Nanobody substitutions against the TRIM68 B30.2/SPRY domain

The target was the B30.2/SPRY domain of the human E3 ubiquitin-protein ligase TRIM68: LKTDCRVLGLREILKTYAADVRLDPDTAYSRLIVSEDRKRVHYGDTNQKLPDNPERFYRYNIVLGSQCISSGRHYWEVEVGDRSEWGLGVCKQNVDRKEVVYLSPHYGFWVIRLRKGNEYRAGTDEYPILSLPVPPRRVGIFVDYEAHDISFYNVTDCGSHIFTFPRYPFPGRLLPYFSPCYSIGTNNTAPLAICSL

The starting nanobody, numbered sequentially rather than by an antibody scheme, was: DVQLVESGGGLVQAGGSLRLSCAASGFTIGDYYTYWGRQAPGKGREWVSFIFKGDDSAAYASSVKGRFTISRDNAKNTLYLQMNNLKPEDTALYYCAKLVLTPRGATISWGQGTQVTVSS

The predicted pose of the binder on its target:
Amino acid sequence: LKTDCRVLGLREILKTYAADVRLDPDTAYSRLIVSEDRKRVHYGDTNQKLPDNPERFYRYNIVLGSQCISSGRHYWEVEVGDRSEWGLGVCKQNVDRKEVVYLSPHYGFWVIRLRKGNEYRAGTDEYPILSLPVPPRRVGIFVDYEAHDISFYNVTDCGSHIFTFPRYPFPGRLLPYFSPCYSIGTNNTAPLAICSL
Amino acid sequence: DVQLVESGGGLVQAGGSLRLSCAASGFTIGDYYTYWGRQAPGKGREWVSFIFKGDDSAAYASSVKGRFTISRDNAKNTLYLQMNNLKPEDTALYYCAKLVLTPRGATISWGQGTQVTVSS
Repeated sequence: LKTDCRVLGLREILKTYAADVRLDPDTAYSRLIVSEDRKRVHYGDTNQKLPDNPERFYRYNIVLGSQCISSGRHYWEVEVGDRSEWGLGVCKQNVDRKEVVYLSPHYGFWVIRLRKGNEYRAGTDEYPILSLPVPPRRVGIFVDYEAHDISFYNVTDCGSHIFTFPRYPFPGRLLPYFSPCYSIGTNNTAPLAICSL
Repeated sequence: DVQLVESGGGLVQAGGSLRLSCAASGFTIGDYYTYWGRQAPGKGREWVSFIFKGDDSAAYASSVKGRFTISRDNAKNTLYLQMNNLKPEDTALYYCAKLVLTPRGATISWGQGTQVTVSS
């Protein structure tokens, strides 16, 4: 028996846990440009002269949300548009900011990614390529901290389920994760944008 | 092996009340997200009420909010729906469901349903 989560009203239910997620510019890689309202991020063509924060990602096109998740249920949506590459999810608060070797729960990351315009993956390479019949333009992210559930939904396809990580003990506080990936000389220039719910 | 068996439906006059039960076997009901749905003749299925695993937090479709209450008794492995102030438009086959979300996709297990008929 196959499921269609929009038939269940699941997105409507999850939206009652809408979180006011804002990007934290102090965590952003130096080429990432975070909008003044902290809702949008894109890859710029100049390397900004920014303070040397210990929380800033050094090499990788990553920025984190400022909301610290340590309990309860949280839902947010991100507009990815027609971007050919992006990454979304959560990570532990104390991930290595200089060397991001693997994007998997063992290393403190719970993310999904789009690569090469058509290749959707969860984590690094430990799961098969995800088959998404409708390419997402807007992605929903849900965290149920006590249930150890992190799930992703294709808002573009009426909130259909994309992926849920297997239960993994959370190592403490989680932060929303965003990667607009590289954009110079590509079609990958529109910002990632946190949606108003 | 895995079963959900609904009961408690029937004929009731508008303004009346019913309490539906959903007995689960083959799994522990409190370990899963579960919900009630309904289907009126000639119409698609719609969700009615949802209960989260872990803490009994609940959600309701706008058409039933304030009138229906979902609950779970883990000792009896049973899900309930208390329906008050029933209206003719609540007439439907009501069924409970278990929702499982995994890396391989989402799976719903449905019961066979119990009929609720609300007369005017």

All structures and outcomes here were computed predictions, and none came from an assay.

The first candidate, K53R/D56G/R104S/I108V, lowered predicted affinity. In CDR2, R53 kept lysine's salt bridge to target D149 but brought its positive charge near target R167. In CDR3, V108 left target L8 for D4 and V7. Positions 56 and 104 had no stable contact before or after, and no single substitution could be blamed.

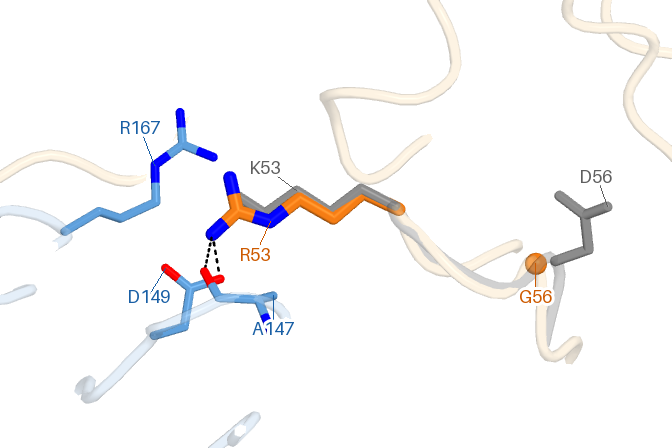
K53R/D56G near target A147, D149 and R167, with old side chains gray, new ones orange and target residues blue. Dashes in these pictures mark polar contacts in a single prediction; the text follows the consensus of the predictions, so the two can differ.

With I108F, the modelled association was weaker than in the running best. Phenylalanine kept the contact with target L8 and reached T3, while the binder's framework W47 lost target G9 and gained a backbone hydrogen bond to V7. The larger ring may have rearranged this target loop unfavorably.

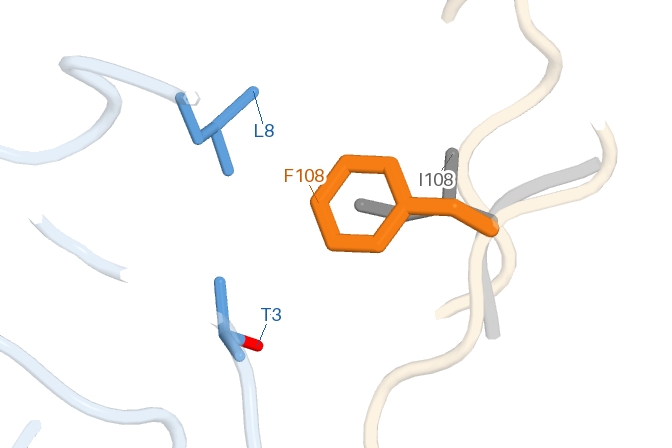
I108F with target T3 and L8.

For K53R/G54V/V100D, the predicted verdict was an equivalent binder. R53 held the salt bridge to target D149 but lost its backbone hydrogen bond to R73. V54 added a nonpolar contact with target A147, and CDR3 position 100 stayed uninvolved. Gains and losses may have cancelled.

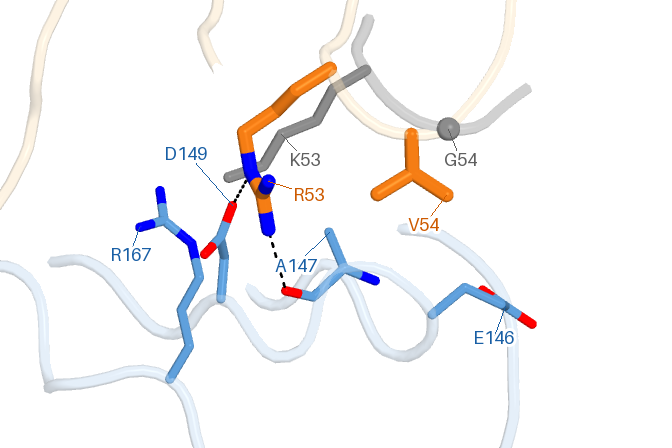
K53R/G54V with target E146, A147, D149 and R167.

In I29V/S57G/T107Q/I108V, predicted recognition of the target was intact. Glycine removed the hydrogen bond from CDR2's S57 to target R73, and V108 lost target L8, suggesting that neither contact was essential. Position 29 in CDR1 had no lasting contact, and 107 only grazed the target.

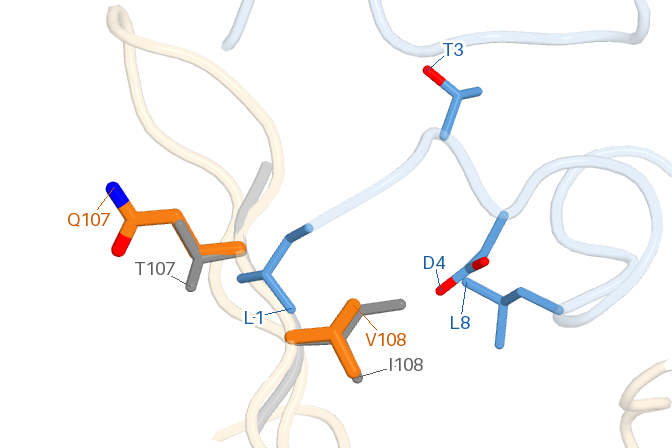
T107Q/I108V with target L1, T3, D4 and L8.

Predicted binding after S57L was far worse than that of the running best. Serine had hydrogen-bonded to target R73, and with leucine the binder could not be placed reliably. Since the glycine candidate had tolerated losing that bond, leucine's bulk was the likelier problem.

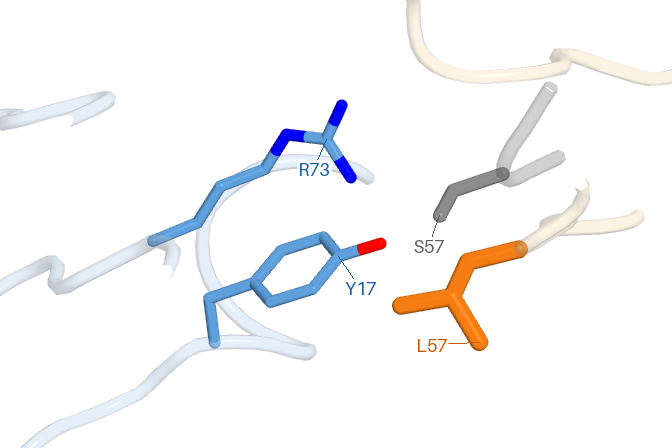
S57L with target Y17 and R73.

K53R/D56G/T102S/I108V gained predicted affinity and became the running best. R53 kept the salt bridge to target D149 and hydrogen-bonded to the A147 backbone, while binder F52 picked up target F142. G56 and V108 made no stable contact, and S102 brushed target H161 and T164 as threonine had. The first candidate shared three of these substitutions, so the difference lay in keeping R104, adding T102S or both, though the contacts did not explain why.

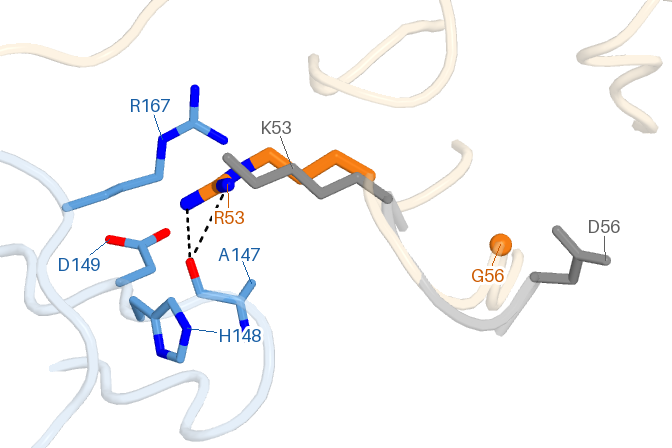
K53R/D56G with target A147, H148, D149 and R167.

Y33R/S57L/G105E/A106L sent predicted affinity sharply down, leaving no dependable pose. Y33 in CDR1 had hydrogen-bonded to target D149, and G105 and A106 had sat by target H161. S57L had already been damaging alone, so the other three could not be judged.

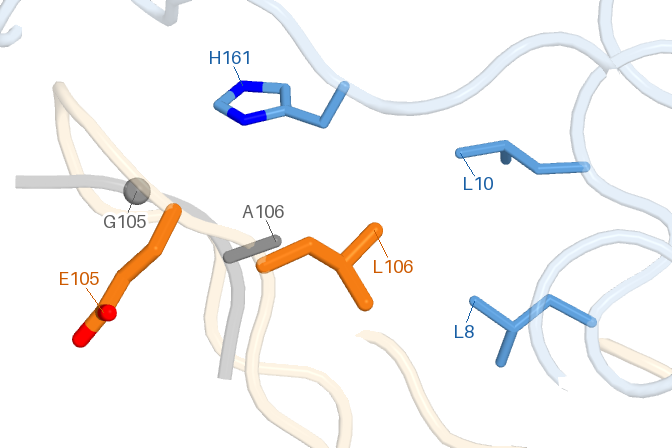
G105E/A106L with target L8, L10 and H161.

With P103M, the modelled association was about as strong as in the running best. This CDR3 proline had rested against target Y127, F163 and P166. Methionine lost the first of those but formed a backbone hydrogen bond with target T164, apparently an even trade. It was not carried forward.

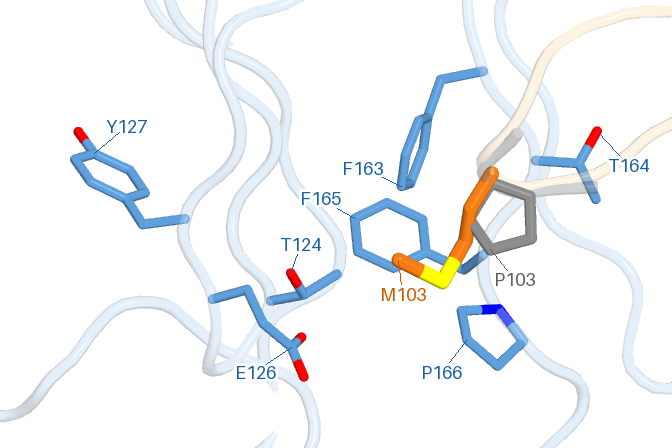
P103M with target Y127, F163, T164 and P166.

For R53N, the predicted verdict was a slightly improved binder, which became the running best. Asparagine only skimmed target R73 and A147, giving up the D149 salt bridge but also ending the close approach to R167. Relief from like-charge repulsion may have just outweighed the lost contacts.

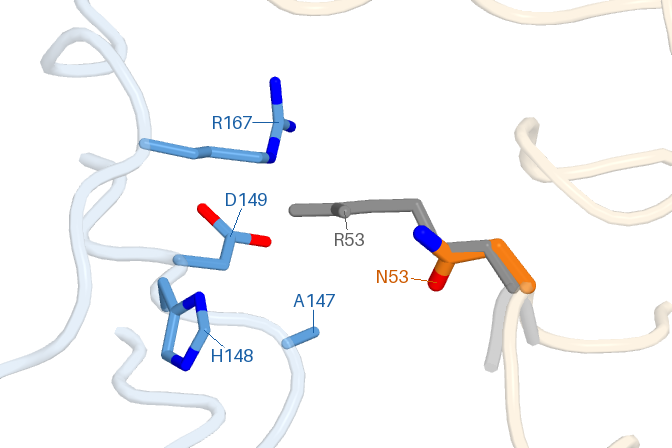
R53N with target A147, H148, D149 and R167.

In F50M/F52V/S57I, predicted recognition was far poorer, and the binder shifted. F52 had spanned target I13, Y17, R73 and F142, whereas valine reached only I13. M50 kept target L10 and I13 and added L8, while I57 exchanged the hydrogen bond to target R73 for contact with Y17. Losing the broad ring at 52 and adding bulk at 57 were both plausible causes.

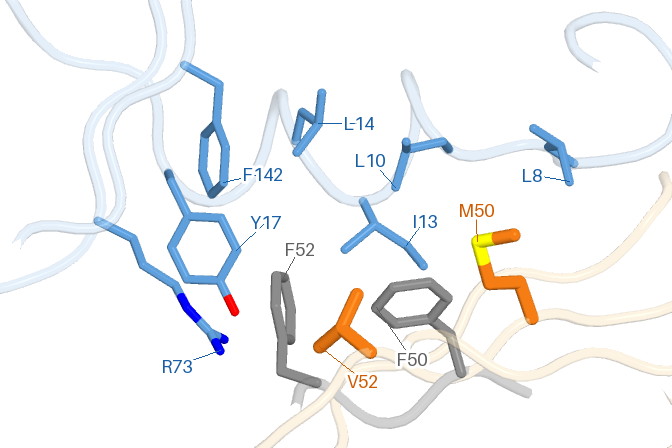
F50M/F52V with target L10, I13, Y17, R73 and F142.

Predicted binding after A59Y/T107F/V108H was slightly better, making this the running best. In CDR2, alanine had reached only target I13, whereas tyrosine lay along that helix against I13, T16 and Y17 and hydrogen-bonded to Y17. F107 made no stable contact, and H108 grazed target V7 and L8 where valine had rested on D4 and V7. Tyrosine looked the likeliest contributor, but it was not tested alone.

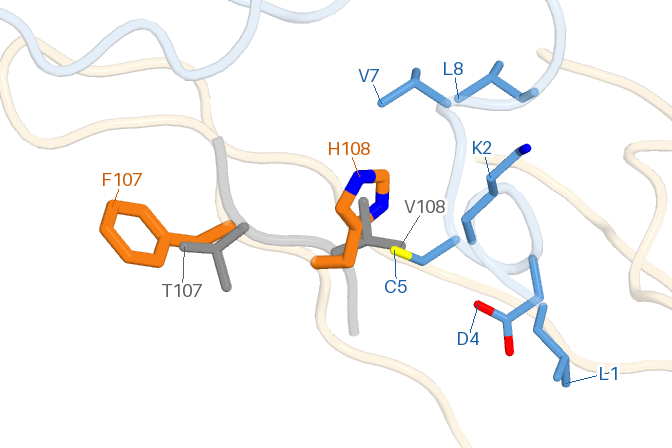
T107F/V108H with target D4, V7 and L8.

N53R/V100D/A106L/F107Q lost a great deal of predicted affinity. R53 restored both the salt bridge to target D149 and the like-charge approach to R167. L106 touched target H161 as alanine had, and positions 100 and 107 stayed uninvolved. Binder Y35, W47 and F50 all lost target L8, which may have mattered, since arginine at 53 had previously been only slightly worse than asparagine.

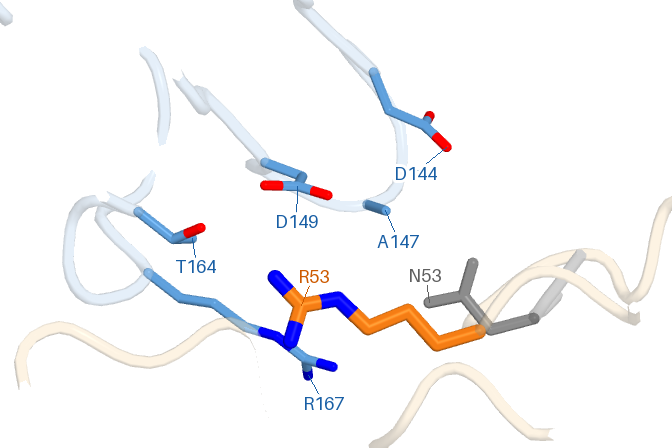
N53R with target A147, D149 and R167.

N53K/G56D/Y59A/H108I, four reversions to starting residues, brought predicted affinity down. A59 kept target I13 but lost T16 and Y17, and K53 paired with target D149 while approaching R167. D56 and I108 made little or no contact. The result fitted a preference for tyrosine at 59 and a neutral residue at 53 without isolating either.

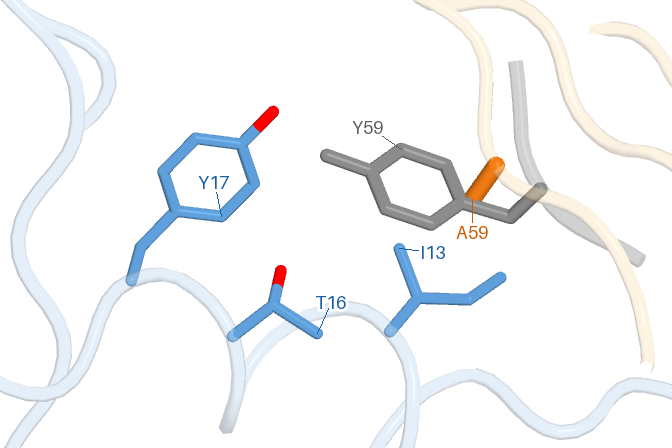
Y59A with target I13, T16 and Y17.

With F52Q/Y59V/S102W/P103K, the modelled association was far weaker than in the running best, and no reliable pose emerged. Two rings that had covered target I13 and Y17 were gone, while CDR3 received extra bulk at 102 and a charge where proline had met target Y127, F163 and P166. Any of these could have contributed.

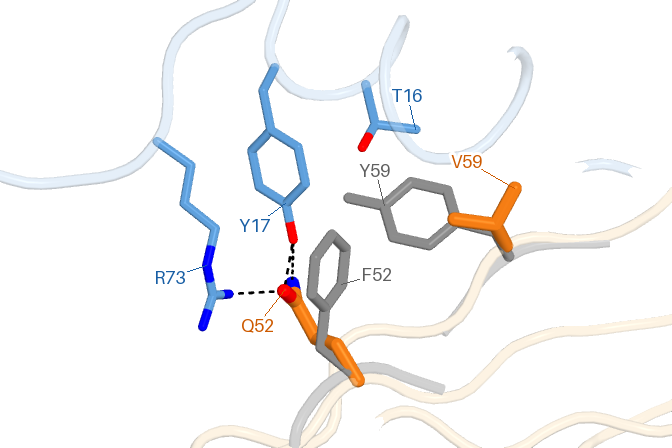
F52Q/Y59V with target T16, Y17 and R73, the old binder overlaid on the new pose.

For F50G/D55G/Y59T, the predicted verdict was a severely impaired binder whose placement was uncertain. F50 had covered target L8, L10 and I13, D55 had formed a salt bridge with target R73, and Y59 had lined the target helix. Shrinking all three probably stripped too much from CDR2.

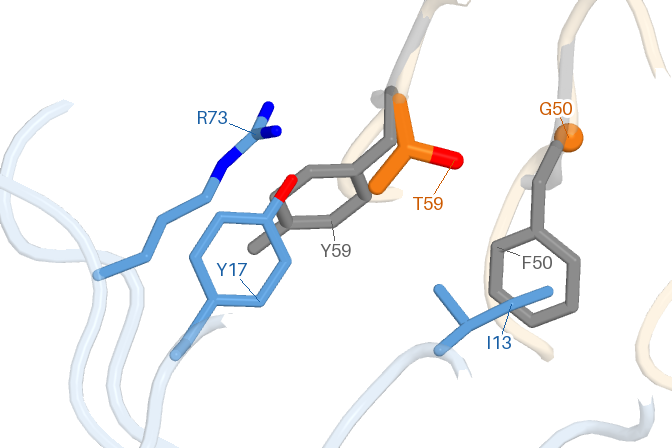
F50G/Y59T with target I13, Y17 and R73, the old binder overlaid on the new pose.

In S57G, predicted recognition was intact, and the running best kept its serine. Glycine lost the hydrogen bond to target R73, while binder F52 gained target L14 and framework R45 paired with target D4. Set beside S57L, this suggested that small size mattered more at 57 than the hydroxyl.

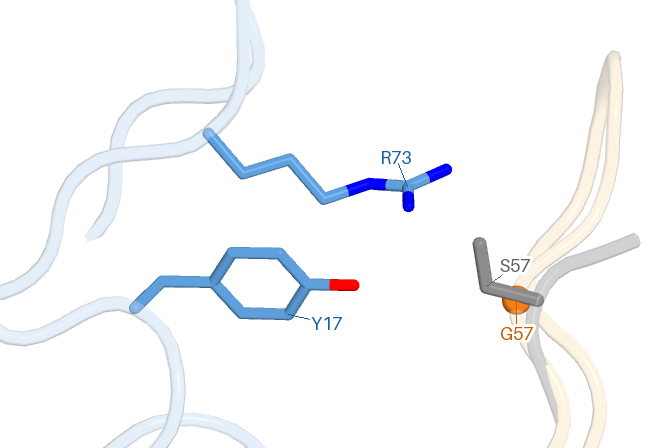
S57G with target Y17 and R73.

Predicted binding after Y33F/N53K/Y59A/S102T was far worse than that of the running best, and the pose moved. Lacking a hydroxyl, F33 lost the hydrogen bond to target D149. K53 again sat by target D149 and R167, A59 lost target T16 and Y17, and position 102 remained marginal. N53K/Y59A had also appeared in a milder loss, which cast suspicion on Y33F, although S102T and other differences could not be excluded.

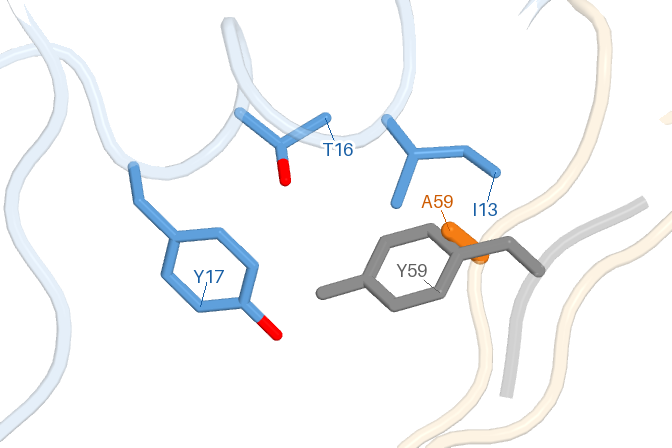
Y59A beside target I13, T16 and Y17.

The overall best carried K53N/D56G/A59Y/T102S/T107F/I108H, had a confidently modelled interface and was predicted to bind far better than the start: DVQLVESGGGLVQAGGSLRLSCAASGFTIGDYYTYWGRQAPGKGREWVSFIFNGDGSAYYASSVKGRFTISRDNAKNTLYLQMNNLKPEDTALYYCAKLVLSPRGAFHSWGQGTQVTVSS

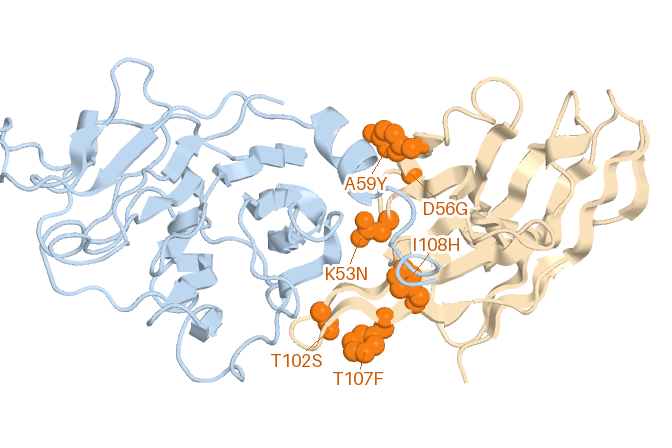
The final complex, with the target pale blue, the binder pale orange and side chains that differ from the start as orange spheres.

The predictions favored an aromatic binder surface over the target's largely hydrophobic loop and helix from L8 to Y17. Binder Y35, W47, F50, F52 and Y59 supplied it, with F52 also reaching target R73 and F142. Polar contacts came from the Y33 hydroxyl to target D149 and the D55 carboxylate to target R73. In CDR3, nonpolar L101, P103 and A106 covered the target patch around H161, F163, T164 and P166, and methionine was tolerated at 103.

Single substitutions favored serine or glycine over leucine at 57, isoleucine over phenylalanine at 108 and, slightly, neutral asparagine over arginine at 53, where a salt bridge came with a nearby like charge. The predictions also argued against removing the rings at 50, 52 and 59 or the polar groups at 33 and 55, though that evidence came only from combined substitutions.